# Side-chain swaps in a minibinder for an elongation factor EFG domain-containing protein

The target is an elongation factor EFG domain-containing protein from Ecdysozoa.

Target sequence: MGKWQVLEPIMNVEVSCPSEYQGELIGQVSRRNGVLISTDDSNNWFTINAEVPLNDMFGFATELRSSTQGKGDYTMEYCRYSPARADLTQHLIEQYNQQLEANRLMKKKNK

Starting minibinder: GEFLSKEEALAELRAMRDFYEKKGKERLAEQVQRQIELVESYENPFVLLRFVEIYDPEDGKEYPLGFVDILPYDDN

The two are predicted to dock like this:
């Protein structure tokens, strides 16, 4: 029986906002398991460069917009793949097994 | 999301790249192209294609972009 290794995308995320919101940005990136690579605070503009698992980025656009009164911006690009955390791994394996069962039921129905 | 074969995943990703190229969204299309190349590099991936909203600062709008979780078989 093959051994499953789940890889998830790690994204290079660059987030910026007026400096008055920097605590919000740092908090959001931290809560999403982000690793801060660098920060810059110049001309009243604060920027974070971080690496964040894609599976922890859901809802980020909405949260960023609401917490910065629409003034925060971000870009996101692929960085690399890394092994997923155990809880995500278990979730994805269960989701995959659910799909296999659904496919079996469709085959049985089409017989 | 749904788990796809390598062939199914590549078809979806190539369609998305072509869509964003036609809309002049070169930066989004490039991200999809990188994922196409990654999926192509695996012999037997099982792929979960997931869509997230990406904020584009150039026009202030959100666009759906597909990203993959790759489940390679352990070859040792």
């Amino acid at each position: 029986m093959g051994k499953w290794q789940v890889l998830e995308p790690i994204m290079n995320v660059e987030v910026s906002c007026p400096s008055e919101y920097q605590g919000e940005l740092i908090g959001q990136v931290s809560r999403r398991n982000g690793v801060l690579i660098s920060t810059d605070d110049s001309n009243n503009w604060f920027t974070i460069n971080a690496e964040v698992p894609l599976n922890d980025m859901f809802g980020f656009a909405t949260e960023l917009r609401s917490s910065t009164q629409g003034k925060g911006d971000y870009t996101m690009e692929y960085c690399r793949y890394s092994p997923a955390r155990a809880d995500l791994t278990q979730h994805l394996i269960e989701q995959y097994n659910q799909q296999l069962e659904a496919n079996r039921l469709m085959k049985k129905k089409n017989k | 999301g749904e788990f796809l074969s390598k062939e199914e995943a590549l078809a979806e990703l190539r369609a998305m790249r072509d869509f964003y190229e036609k809309k002049g969204k070169e930066r989004l299309a490039e991200q999809v192209q990188r994922q196409i190349e990654l999926v192509e590099s695996y012999e037997n991936p099982f792929v979960l294609l997931r869509f997230v909203e990406i904020y584009d600062p150039e026009d202030g709008k959100e666009y759906p972009l597909g990203f993959v979780d790759i489940l390679p078989y352990d070859d040792n």

Every structure and binding outcome here is a computed prediction, not a measurement.

## Arginine 34 to glutamate, glutamate 58 to aspartate, proline 72 to valine

This variant is a far better predicted binder than the starting design, which cannot be placed reliably on the target. Val72, in the binder's second strand, packs against target Gln5, and their backbones hydrogen-bond. Helical Glu34 only grazes target Tyr78, and loop residue Asp58 makes no lasting contact. Proline lacks an amide hydrogen, so replacing it plausibly helps strand pairing, though we cannot separate the swaps. All three carry forward into the parent, our running best.

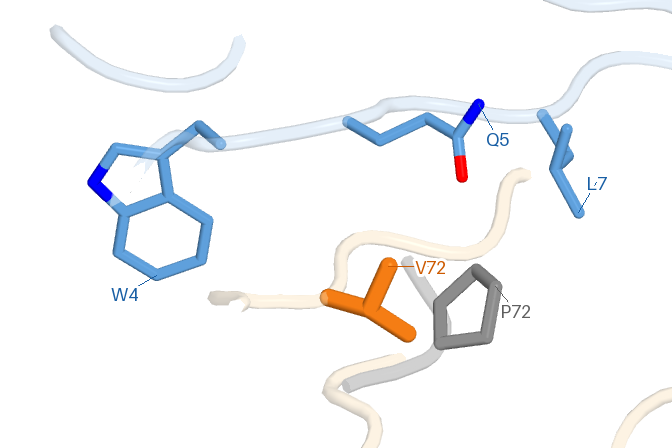
Proline 72 to valine, with the old side chain gray, the new one orange, and target Trp4, Gln5 and Leu7 blue. Dashes in these pictures mark polar contacts in a single prediction; some don't hold up in repeat predictions, and the text doesn't count them.

## Glycine 1 to histidine, valine 72 to methionine, aspartate 74 to tryptophan

Predicted binding is reduced, so we keep the parent. Met72 and Trp74 lose the second strand's backbone bonds to target Gln5 and Lys3, although the tryptophan rests against Lys3. The binder's first residue goes from marginal contact to nothing steady. Frayed strand pairing may explain the decline.

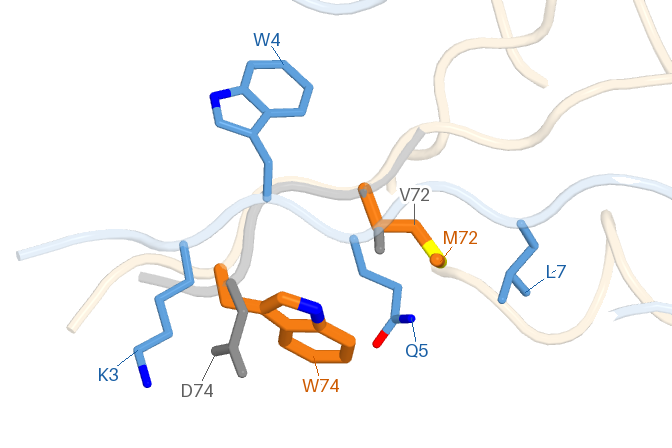
Valine 72 to methionine and aspartate 74 to tryptophan, beside target Lys3, Trp4, Gln5 and Leu7.

## Phenylalanine 67 to tryptophan

This single swap is predicted to impair binding greatly. Either ring, projecting from the second strand, meets target Pro9, Met11, Leu54 and Tyr78. Elsewhere, however, the binder's second helix loses packing on target Tyr78 and Tyr81, and its Tyr55 loses a backbone bond to target Met76. The larger ring probably pushes its surroundings out of place.

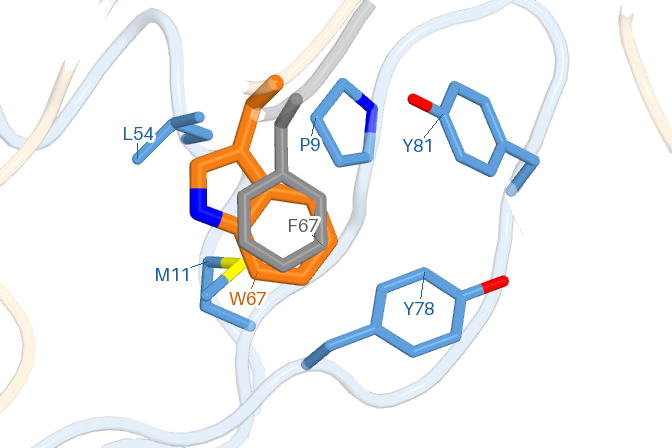
Phenylalanine 67 to tryptophan, among target Pro9, Met11, Leu54 and Tyr78.

## Tyrosine 55 to alanine, isoleucine 70 to phenylalanine, asparagine 76 to valine

Here we get a much poorer predicted binder. In the first strand, Ala55 gives up packing on target Glu77 and the backbone bond to Met76. In the second, Phe70 reaches target Glu8, Asn55, Leu88 and Leu92 but forfeits the backbone bond to Leu7. The binder's last residue stays peripheral. Extra packing apparently cannot make up for lost pairing.

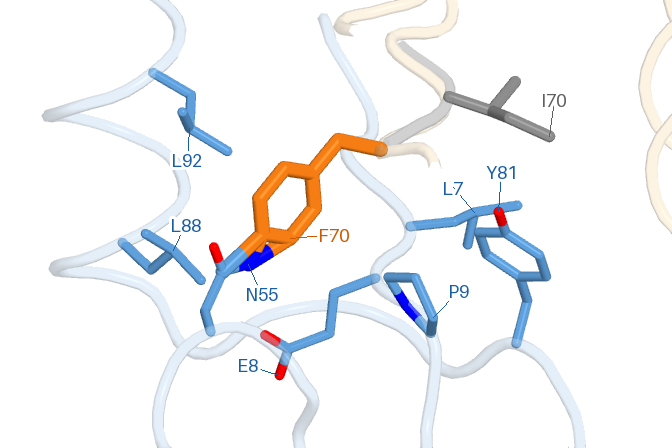
Isoleucine 70 to phenylalanine near target Leu7, Glu8, Asn55 and Leu92, with the parent overlaid on the variant's pose.

## Glutamine 35 to tyrosine, phenylalanine 46 to asparagine, arginine 50 to tryptophan

The variant is far inferior by the score. In the parent, helical Gln35 hydrogen-bonds to target Tyr81. On the first strand, Phe46 lies against target Trp4 and Tyr96, while Arg50 bonds to target Asn55 and leans on Phe58. With all three replaced, no dependable bound arrangement emerges, and we cannot say which swap is responsible.

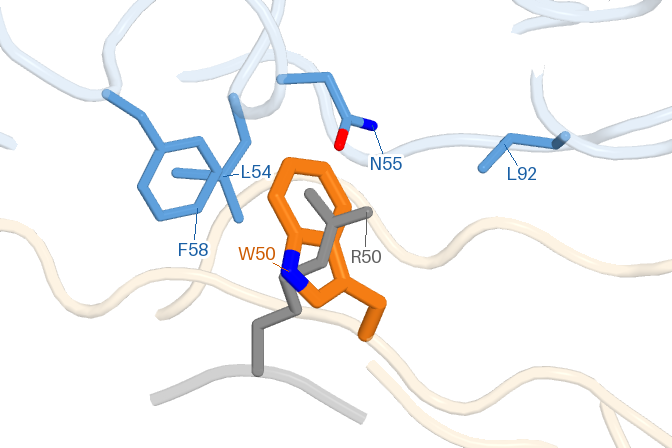
Arginine 50 to tryptophan near target Asn55 and Phe58, with the variant overlaid on the parent's pose.

## Glutamate 62 to histidine, isoleucine 70 to leucine

Predicted binding is improved, and this variant becomes the parent. Both second-strand positions behave as before: His62 skims target Tyr74 and Thr75, and Leu70 keeps the backbone bond to target Leu7. Elsewhere, binder Phe3 and Ile54 gain packing on target Leu92 and Met76 respectively, while binder Leu71 leaves target Val6. The swapped residues' own contacts do not explain the gain.

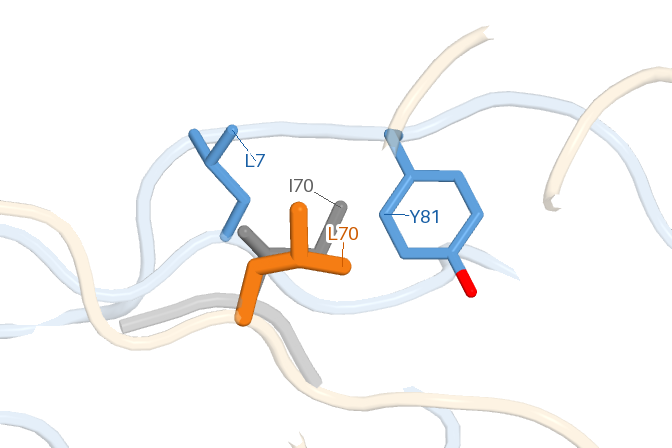
Isoleucine 70 to leucine, beside target Leu7 and Tyr81.

## Tyrosine 42 to isoleucine, phenylalanine 67 to valine, aspartate 69 to valine

Together these swaps are predicted to impair binding severely. Loop residue Ile42 hardly reaches target Leu7, where the tyrosine packed, and Val67 loses target Met11 and Tyr78. On the second strand, Val69 removes a negative charge beside target Glu8, but also a hydrogen bond to target Asn55. Those losses may outweigh any electrostatic relief.

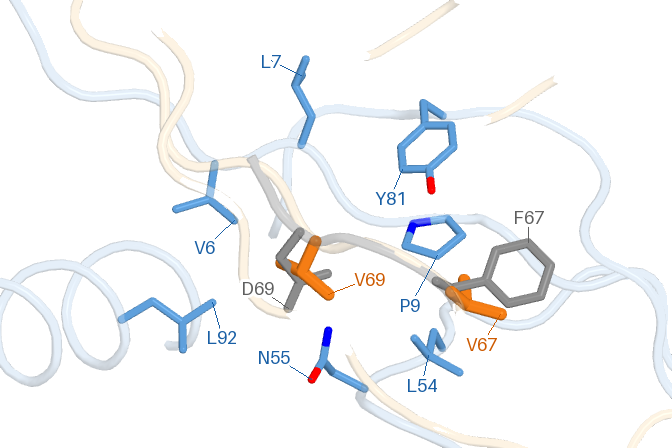
Aspartate 69 to valine and phenylalanine 67 to valine, near target Pro9, Leu54 and Asn55.

## Phenylalanine 3 to tyrosine, tyrosine 73 to leucine

Predicted binding is sharply reduced. In the binder's opening loop, Phe3 nestles against target Leu92, Gln95, Tyr96 and Gln99. Tyr3 adds a hydrogen bond to the Leu92 backbone but packs only against Tyr96. Second-strand Leu73 keeps its neighbors but loses a hydrogen bond to the backbone of target Gly2. Either adding one hydroxyl or removing the other could be costly.

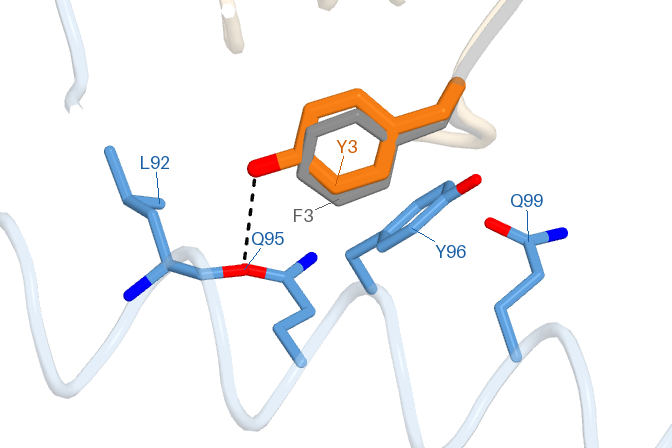
Phenylalanine 3 to tyrosine, against target Leu92, Gln95, Tyr96 and Gln99.

## Glutamate 34 to alanine, leucine 71 to glutamine, aspartate 75 to threonine

This is a far poorer predicted binder. Ala34 touches target Tyr78 but loses the hydrogen bond that glutamate makes in this parent. Second-strand Gln71 still meets target Trp4 and Tyr96, though a polar amide probably suits those rings less than leucine does. Thr75, in the binder's tail, remains at the fringe.

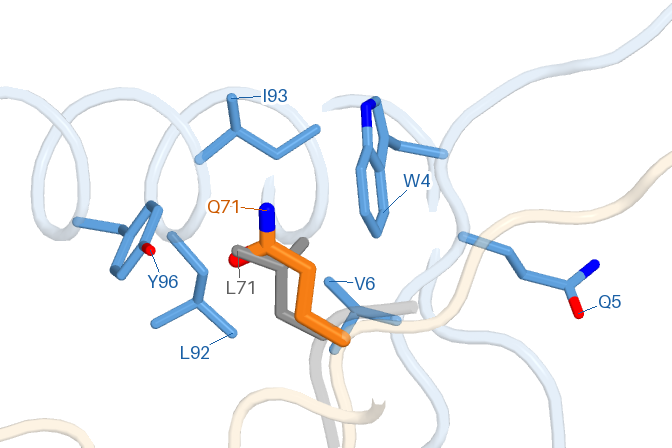
Leucine 71 to glutamine, near target Trp4, Ile93 and Tyr96.

## Aspartate 69 to threonine

This variant is superior by the score and becomes the parent. Binder Asp69 hydrogen-bonds to target Asn55 but sits close to the likewise negative target Glu8. Threonine keeps the bond and drops the charge, and that combination is the likely benefit. Binder Leu48 and Leu71 also gain packing on target Leu92 and Ile93, while binder Val52 leaves target Phe58.

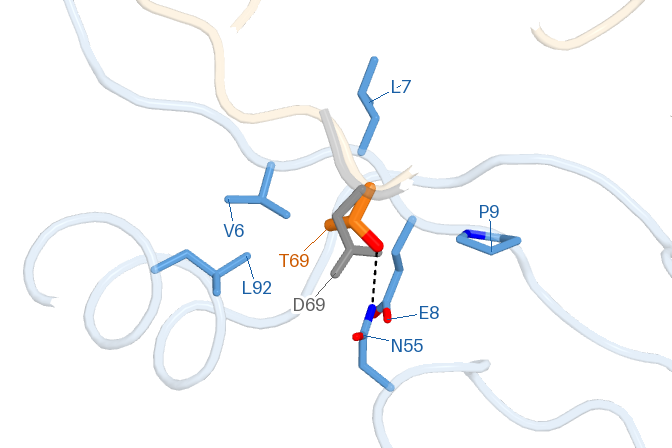
Aspartate 69 to threonine, near target Glu8, Asn55 and Leu92.

## Leucine 48 to phenylalanine, tyrosine 55 to aspartate, threonine 69 to alanine

Predicted binding is greatly reduced. First-strand Phe48 meets target Leu92, as leucine does, but Ala69 loses the bond to target Asn55. Binder Asp55 shifts to target Tyr74, abandoning Thr75, Glu77 and the backbone bond to Met76. Repulsion from Glu77 may contribute.

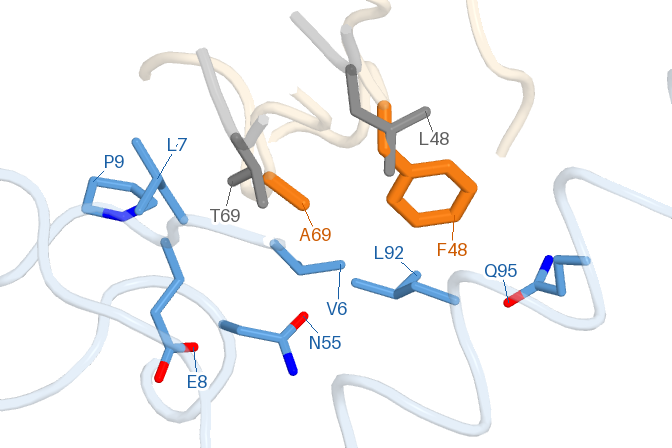
Threonine 69 to alanine and leucine 48 to phenylalanine, near target Glu8, Asn55 and Leu92.

## Isoleucine 54 to asparagine, tyrosine 55 to histidine

These first-strand swaps give a poorer predicted binder. Ile54 packs against target Met76, whereas polar Asn54 merely brushes it. His55 preserves the backbone bond but no longer covers target Glu77. Side-chain packing seems to matter even when the pairing survives.

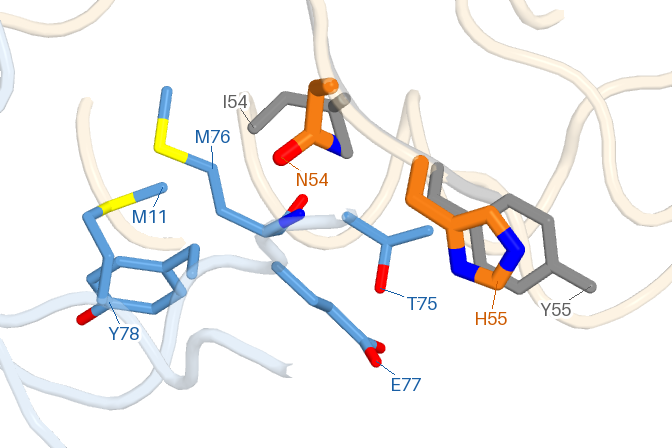
Tyrosine 55 to histidine and isoleucine 54 to asparagine, along target Thr75, Met76 and Glu77.

## Isoleucine 54 to lysine, leucine 70 to phenylalanine, leucine 71 to alanine

By the score, this variant is far inferior. Lys54 trades packing on target Met76 for a salt bridge with Glu77. Phe70 keeps its backbone bond and adds packing on target Leu7 and Tyr81, while little Ala71 loses target Ile93 and Tyr96. The new contacts apparently fail to repay the lost hydrophobic ones.

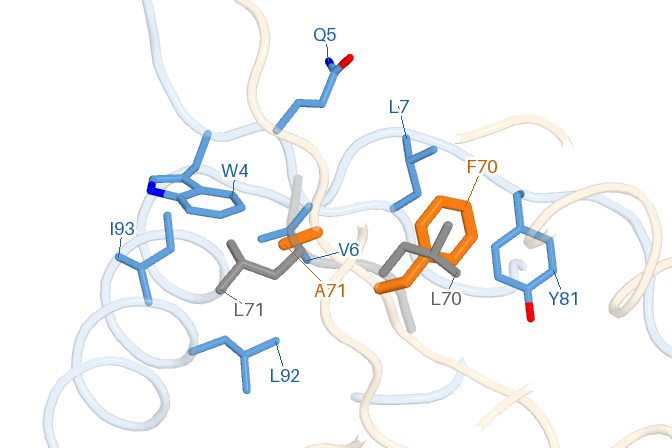
Leucine 71 to alanine and leucine 70 to phenylalanine, near target Trp4, Leu7, Tyr81 and Ile93.

## Glutamine 31 to valine

Predicted binding is essentially unchanged, and the parent stays. From the binder's second helix, either side chain rests on target Tyr78, which suggests that this contact does not need the amide.

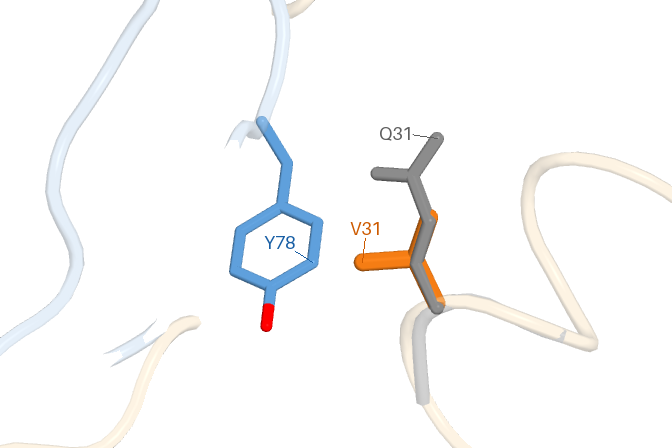
Glutamine 31 to valine, beside target Tyr78.

## Tyrosine 42 to valine, isoleucine 54 to methionine, valine 72 to alanine

This combination is predicted to impair binding heavily. Met54 spreads across target Met11, Met76 and Glu77, but Val42 lets go of target Leu7, and Ala72 retains only its backbone bond to target Gln5. Shrinking two side chains may cost more than methionine supplies.

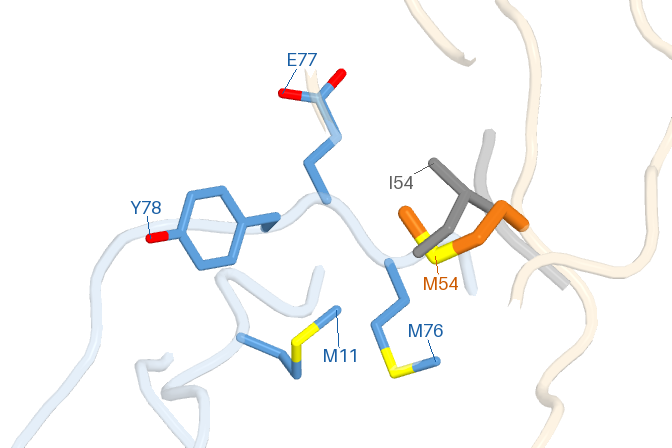
Isoleucine 54 to methionine, among target Met11, Met76, Glu77 and Tyr78.

## Valine 68 to lysine

The result is a much poorer predicted binder. Second-strand Val68 packs against target Tyr81 and hydrogen-bonds to it through its own backbone. With lysine, the binder has no trustworthy placement at all. A long, charged side chain presumably fits badly here.

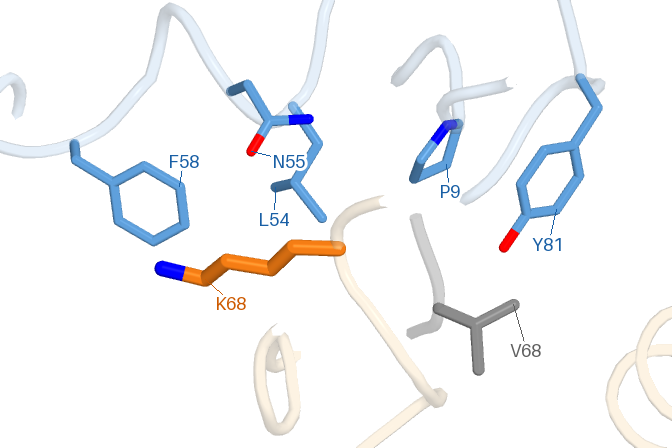
Valine 68 to lysine near target Pro9 and Tyr81, with the variant overlaid on the parent's pose.

## What this target wants from a binder

The best design, a far better predicted binder than the start, comes from swapping aspartate 69 to threonine and inherits Glu34, Asp58, His62, Leu70 and Val72.

Final sequence: GEFLSKEEALAELRAMRDFYEKKGKERLAEQVQEQIELVESYENPFVLLRFVEIYDPDDGKHYPLGFVTLLVYDDN

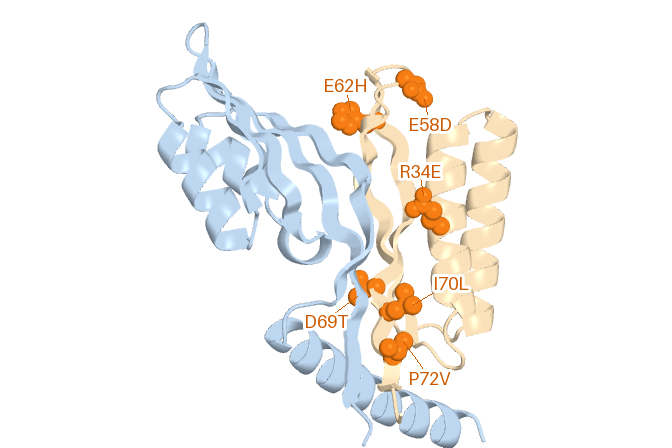
The final complex, with the target pale blue, the binder pale orange, and side chains that differ from the start as orange spheres.

The predictions favor backbone pairing on two fronts: binder Leu70, Val72 and Asp74 with target Leu7, Gln5 and Lys3, and binder Tyr55 with target Met76. Around these, they favor aromatic rings at binder Phe3, Tyr42, Phe46, Tyr55, Phe67 and Tyr73, and aliphatic side chains at Ile54, Val68, Leu71 and Val72. Polar Glu34 and Gln35 supply hydrogen bonds to target Tyr78 and Tyr81. Most of these preferences come from combined swaps and remain tentative, as does avoiding proline at binder position 72.

The single swaps speak most clearly. For predicted binding, keep phenylalanine over tryptophan at binder position 67, avoid lysine at 68, and give 69 a neutral polar side chain that bonds to target Asn55 without placing a negative charge beside target Glu8.